# Fitting a minibinder to a Microbacterium 2'-5' RNA ligase family protein

The surface this binder covers is broad, taking in exposed strand edges, the hydrophobic side chains between them and a rim of loops and helices. It belongs to a 2'-5' RNA ligase family protein from Microbacterium.

Target sequence: MRASTPHAVGHPNTGHVTIRGFSEPDRVDALKQALATWAEGQTPIHLSVEAIDGFPPPFQIVIARLEPTPSLVARYASLTSALDSTDFHRIGELPLDEWVFHLSLIYAGGLDSISWETLCDRSRRVVEPRPKEVITSADFVWYANGTEYIETLPFGAPGQALGVRSVDNP

Starting 68-residue minibinder: MPRPSVFLNLRVDGESFAELMEEVEEEARELRPGRGIVLISSVAENAELPPEVPEELDVEAASFARAR

The predicted pose of the binder on its target:
Amino acid sequence: MRASTPHAVGHPNTGHVTIRGFSEPDRVDALKQALATWAEGQTPIHLSVEAIDGFPPPFQIVIARLEPTPSLVARYASLTSALDSTDFHRIGELPLDEWVFHLSLIYAGGLDSISWETLCDRSRRVVEPRPKEVITSADFVWYANGTEYIETLPFGAPGQALGVRSVDNP
Amino acid sequence: MPRPSVFLNLRVDGESFAELMEEVEEEARELRPGRGIVLISSVAENAELPPEVPEELDVEAASFARAR
């Protein structure tokens, strides 16, 4: 596994796939608890990059577009079902078949149209062999005073399903 | 539309993903785009960038691209 410690520098280990955004500045702890509970019921997600692609103006983002693998699709759908029973404010949510799973690589909104088209055209390609990764946790990310905070929410791996060790025996 | 304040993300830190990201970023650097681009690896290393920009743009871009 590539090192992901706070002091690991010089190599990108902050790549992320956004699954949901929320506007809940006053209910961060409640949202975290709900998402942690959802995460405990999930099995691992299999990621696979199918292509390098781009989101068009005005955003102009070069992305790694992900294959909608069965596990990724299932976890996205499961999360929607869990959130539908809550009143949390979801930002930018789309139906499953309209959402583009992606890893953002380059934010190029500062380029003029010709430079953007050059960058995008040079980058765009089908990827073979497809990078793959198995994801066993989600990250809960929030902001306070201009600082990004991250808490890992483990999925329901063996041993994780118990959550709390019993102390019945010394 | 309210701005996001929380995200649920999947962190990728595997070697094959890192190699692909590095390859794409190197290709972008060869174009010498100056200040017109922000590489995802630079966000992790540069505390001067606003922390909300990458995730907020991801959500807005994905919503916009699909709604079109």

All structures and effects on binding described here are computed, not measured. Each round makes replacements in the parent, the best binder so far.

## The first helix, the strand and the outlying contacts

Q: What do F17L and R66I do in round 1? Binder F17 nestles among target L47, V49, L66, L103 and P131, while binder R66 lies against target L94 and W99 and hydrogen-bonds to nearby backbone.

A: They are predicted to be neutral, and the parent stays. The leucine only grazes the pocket, and the isoleucine touches just target V100. The contacts do not explain why these losses are tolerated.

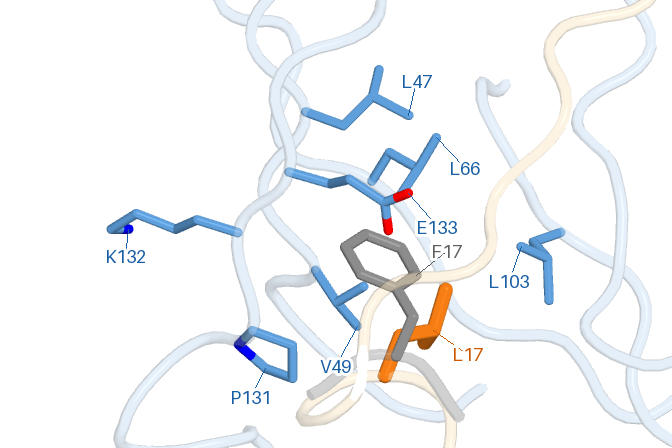
F17L, with the old side chain gray, the new one orange and target residues, including V49, L103 and P131, blue. In every panel, a dashed line is a polar contact in that particular model; a bond that most other predictions lack is treated as absent in the text.

Q: How do N9L and S16I fare in round 2? Binder N9 hydrogen-bonds to target T18, and binder S16 rests on target P131.

A: The variant is inferior by the score and is dropped. Both side chains add packing, but the bond to T18 disappears and binder F17 loses target V49 and P131. Either loss could be responsible.

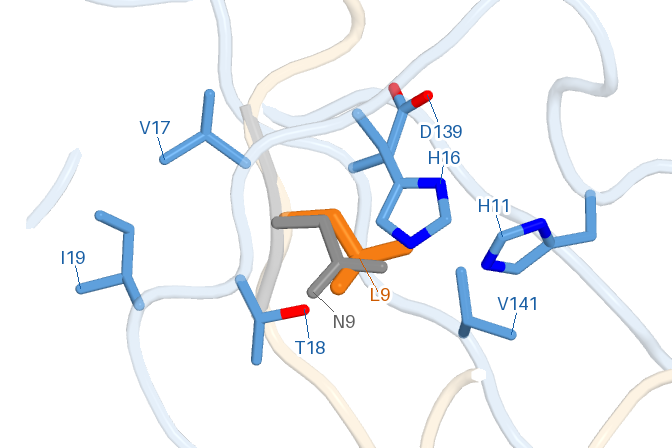
N9L beside target H16, T18 and V141.

Q: Round 3 brings E15R and F64M. Binder E15 has no lasting contact, and binder F64 leans on target P58 and F59. What follows?

A: No real change is expected, so the parent remains. Arginine finds no partner either, and methionine keeps target F59, which may be enough here.

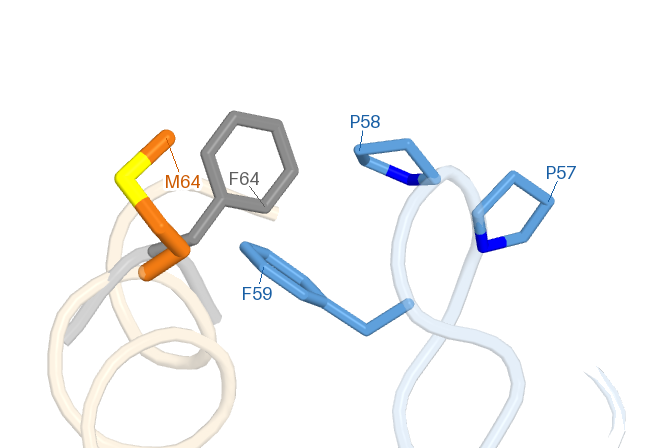
F64M near target P57, P58 and F59.

Q: What about L31M and V59T in round 4? Binder L31 meets target T118, L119 and R122, and binder V59 meets target I91 and G92.

A: By the score they tie with the parent, which is kept. Both new residues hold the same partners, probably because their sizes change little.

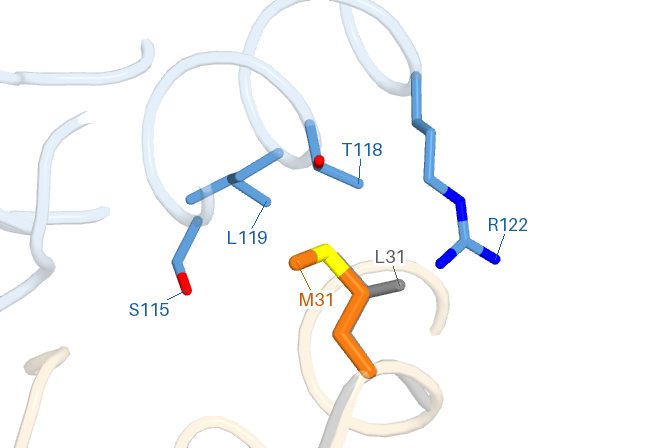
L31M against target T118, L119 and R122.

Q: Do V38W and A44H matter in round 5? Binder V38 pairs its backbone with that of target Y107, and binder A44 brushes target T14.

A: The prediction is neutral, and neither is adopted. Tryptophan adds packing on Y107, while histidine makes no lasting contact. The backbone bond survives, plausibly because it needs no particular side chain.

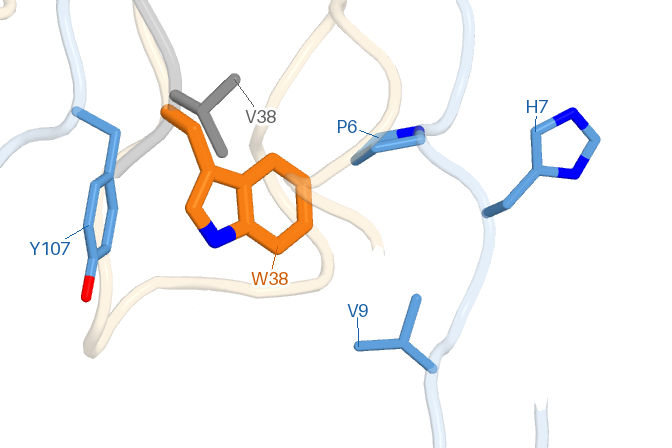
V38W near target H7, V9 and Y107.

Q: Round 6 tries A18K, at a first-helix site with no stable contact, and A44K, at the second-helix site brushing target T14. What do the lysines do?

A: They are expected neither to help nor to hurt, and the parent stands. Binder K44 reaches target H11 and binder K18 stays free, suggesting that both charges can remain in water.

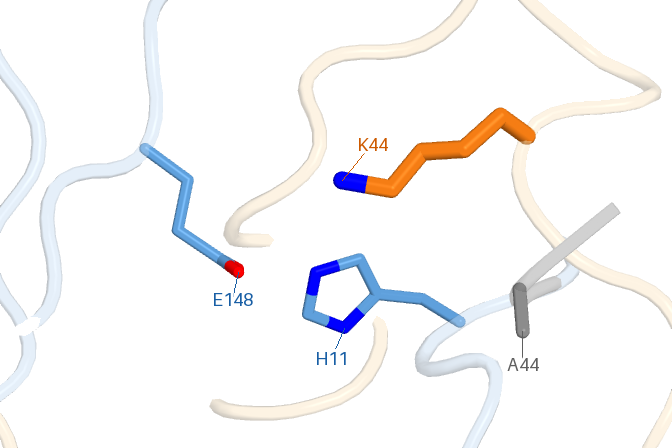
A44K near target H11 and E148, with the old binder laid onto the new pose.

Q: What comes of P4Y and V24G in round 7? Binder P4 touches target I91, and binder V24, in the first helix, touches target I52 and L105.

A: The pair is predicted to be neutral and is set aside. Tyrosine adds target G21, glycine makes only glancing contact, and the binder shifts. New contacts along the helix may offset the lost packing.

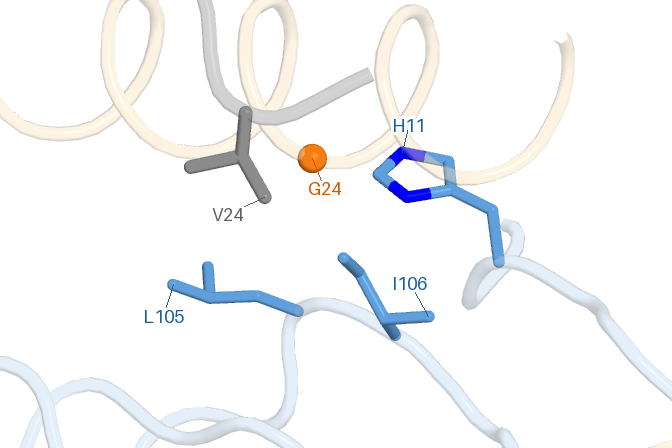
V24G near target H11, L105 and I106, with the old binder laid onto the new pose.

## The helices along the target's strands

Q: Round 8 makes I40Q and E55L. Binder I40, in the second helix, sits on target L105 and Y107. Binder E55, in the third, touches target H16 and hydrogen-bonds to target Y143, close to target E148. How does the variant compare?

A: It is superior by the score and becomes the parent. Glutamine keeps the backbone pairing with L105 and adds hydrogen bonds to target Y107 and the S104 backbone. Leucine fits against target H16, V141 and Y143, removing a negative charge near E148. The new bonds, the relieved repulsion or both could account for the gain.

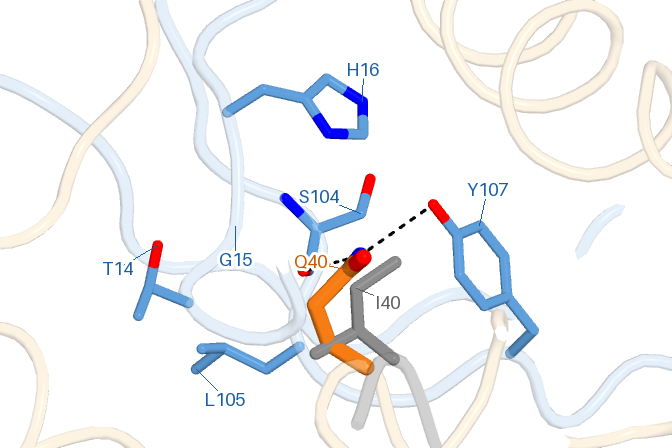
I40Q among target S104, L105 and Y107.

Q: What happens with L20R and E52F in round 9? Binder L20 lies among target V49, I52, V127 and P131, and binder E52 rests on target Y143.

A: They are predicted to be strongly deleterious and are discarded. Phenylalanine keeps Y143, but arginine loses V49 and I52, and binder E23 loses its salt bridge to target R125. Putting a charge in a hydrophobic patch is the likelier cause.

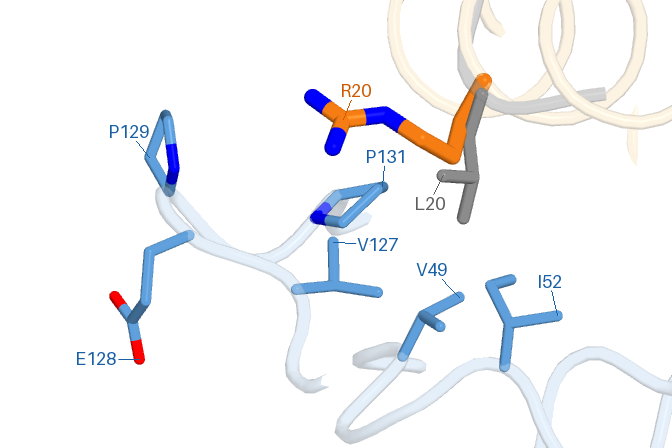
L20R near target V49, I52, V127 and P131.

Q: And E27D with E52R in round 10? Binder E27 forms a salt bridge with target R125, while binder E52 again starts on target Y143.

A: The score is about level, leaving the parent in place. Both contacts persist, so a shorter acid apparently suffices at 27, and position 52 seems to accept either charge.

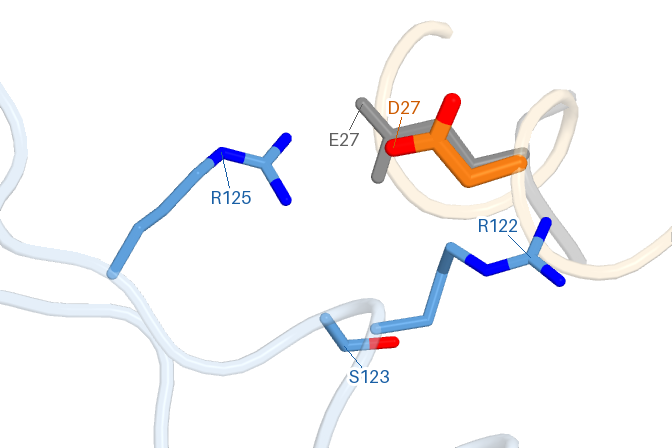
E27D beside target R122 and R125.

## The hydrophobic interior and its borders

Q: Round 11 combines L8K and L20I. Binder L8, on the strand, points toward target L35, W38 and A138, while binder L20 occupies the patch around target V49. What results?

A: The variant is far inferior by the score and is rejected. Its placement on the target is too uncertain to read contacts from. Burying lysine's charge is a plausible cause, though the branched isoleucine may contribute.

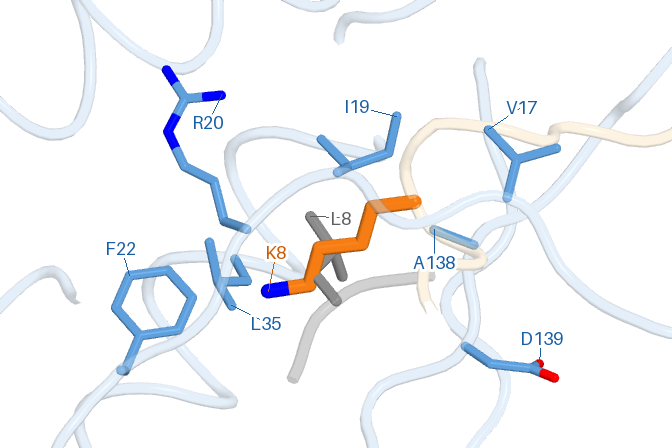
L8K near target I19, L35 and A138, with the variant laid onto the parent's pose.

Q: How do P2G and M21S do in round 12? Binder P2 skims target S23 and I91, and binder M21 contacts target T14 and L105.

A: They are expected to hurt, so the parent stays. Glycine has no stable contact, serine scarcely reaches target L103 and L105, and binder Q40 loses its bond to target S104. Serine may be too small to fill the space.

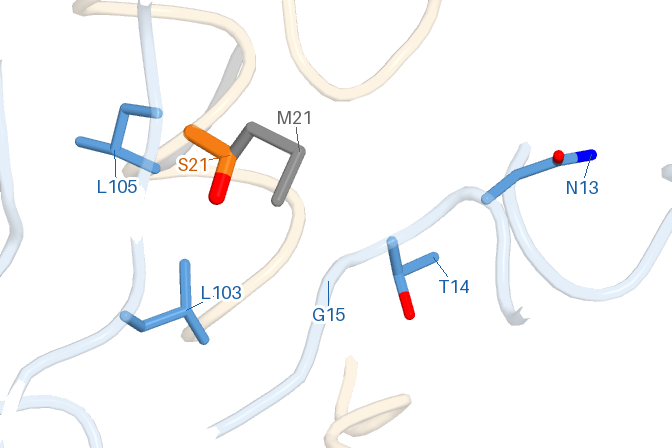
M21S near target T14, L103 and L105.

Q: Round 13 introduces L10Y and D58M. Binder L10 sits among target V17, I19, I45, I135 and A138, and binder D58 hydrogen-bonds to target H16, S104 and Y107. What is the effect?

A: A deleterious effect is predicted, and neither is kept. Tyrosine extends to target L72 and F155, while methionine touches target T18 and H102 without aspartate's hydrogen bonds. Losing that polar network may outweigh the added packing, or tyrosine may crowd its pocket.

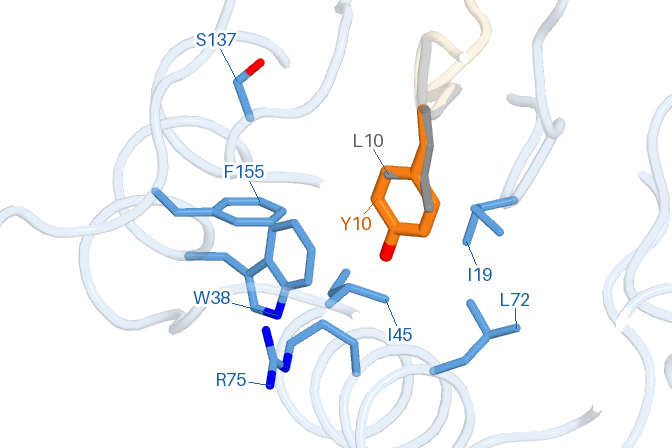
L10Y among target I19, I45, L72 and F155.

Q: What of M21F and L39I in round 14? Binder M21 lies on target T14 and L105, and binder L39 on target I106.

A: By the score this design is inferior, and it is dropped. The ring meets target L103 and L105 while binder F17 loses target L66 and L103, hinting at competition for space. Isoleucine gives up I106, which could also matter.

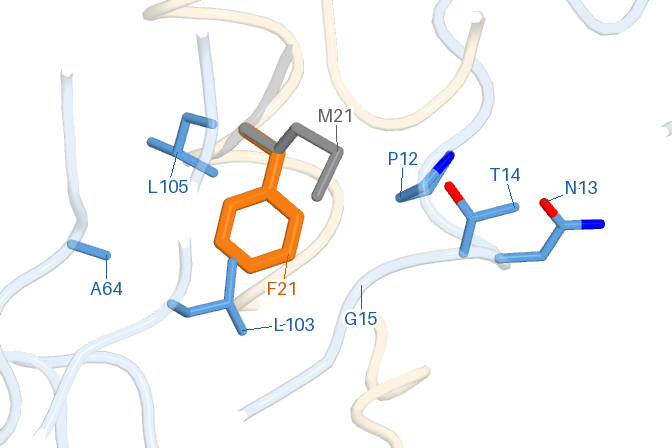
M21F near target T14, L103 and L105.

Q: Round 15 pairs S16E with A61L. Binder S16 touches target P131, and binder A61 faces target F55 and F59. How does it go?

A: The replacements are expected to hurt and are not retained. Glutamate bonds to the backbone of target K132 and leucine adds target I61, but binder D58 loses target Y107 and binder Q40 loses its bond to target S104. Extra bulk may disturb these polar contacts.

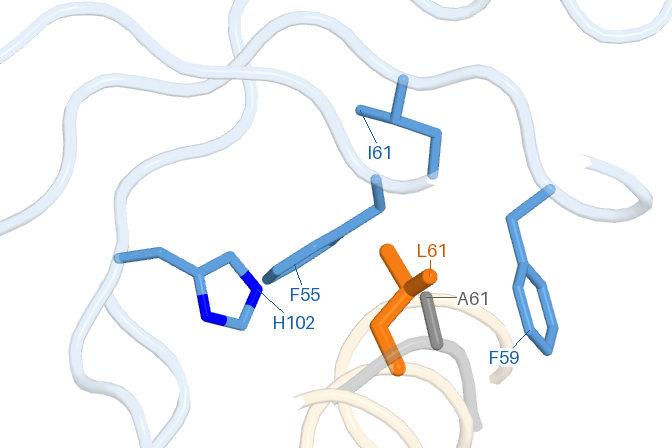
A61L against target F55, F59 and I61.

## The ends of the binder's strand

Q: What do S5D and D13L bring in round 16? Binder S5 bonds to the backbone of target F22 and E24. Binder D13 touches target T14 and makes a backbone hydrogen bond to target E133, whose acidic group is nearby.

A: They are predicted to be beneficial, and this design becomes the parent. Those bonds remain, aspartate adds packing on target S23 and P25, and leucine removes the like charge beside E133. Either change could supply the gain.

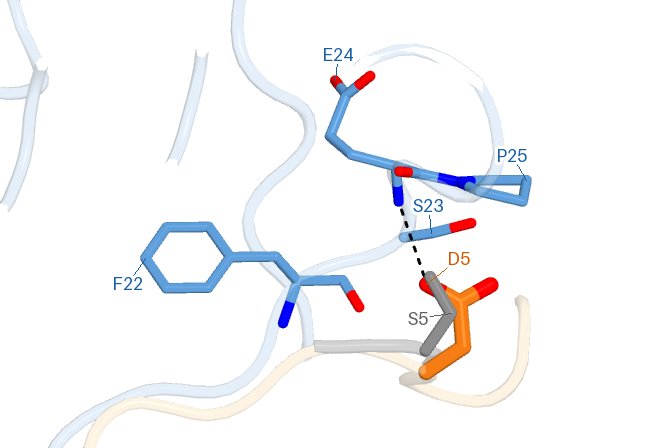
S5D alongside target F22, S23, E24 and P25.

Q: Round 17 tests R11P and R32F. Binder R11 forms a salt bridge with target D139, while binder R32, in a loop, has no regular partner. Where does this leave the design?

A: It is inferior by the score, so the parent holds. Phenylalanine gains target L111, S115 and L119, but the salt bridge goes, as does the backbone bond from binder G36 to target G110. Proline, lacking a backbone NH, may also suit the strand poorly.

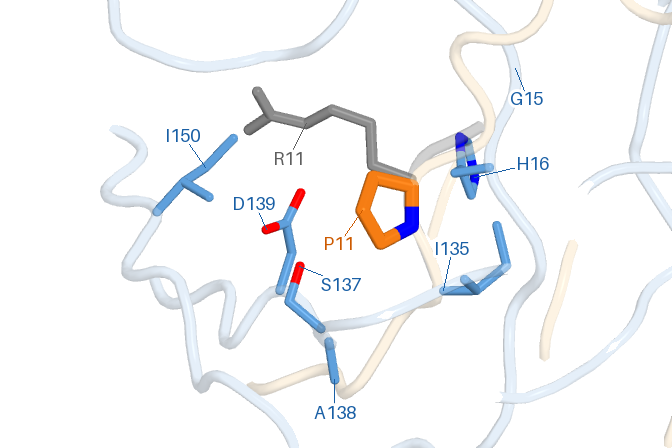
R11P near target A138 and D139.

## The whole interface

The best design comes from round 16 and carries S5D, D13L, I40Q and E55L. It is far superior to the start by the score, and its interface is modelled with confidence.

Final sequence: MPRPDVFLNLRVLGESFAELMEEVEEEARELRPGRGIVLQSSVAENAELPPEVPLELDVEAASFARAR

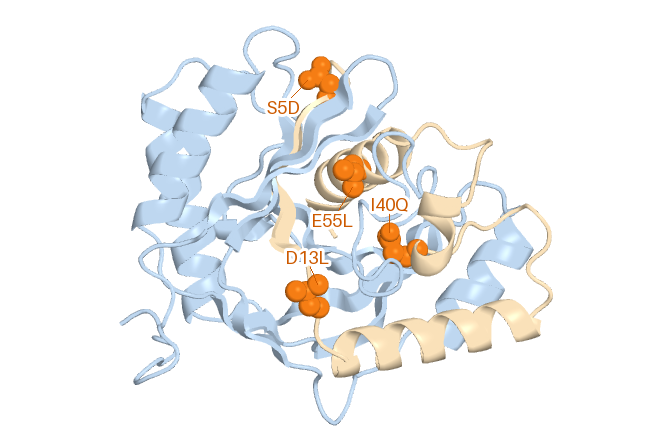
The final complex, with the target pale blue, the binder pale orange and side chains that differ from the start as orange spheres.

The predictions favor a binder strand that pairs with the target's backbone and presents hydrophobic V6, L8 and L10, backed by medium-sized nonpolar residues at 20, 21 and 39. They favor hydrogen-bonding side chains at binder 40 and 58, facing target S104 and Y107, along with aspartate at 5, arginine at 11 and small residues at 16 and 61. Both gains include swapping an acid for leucine near a target glutamate, although paired replacements leave individual credit uncertain.

Binder positions 15, 18, 38 and 44 appear permissive. The changes to avoid, as modelled, are charges at hydrophobic positions 8 and 20, and extra packing that comes at the cost of existing hydrogen bonds around binder 9, 40 and 58.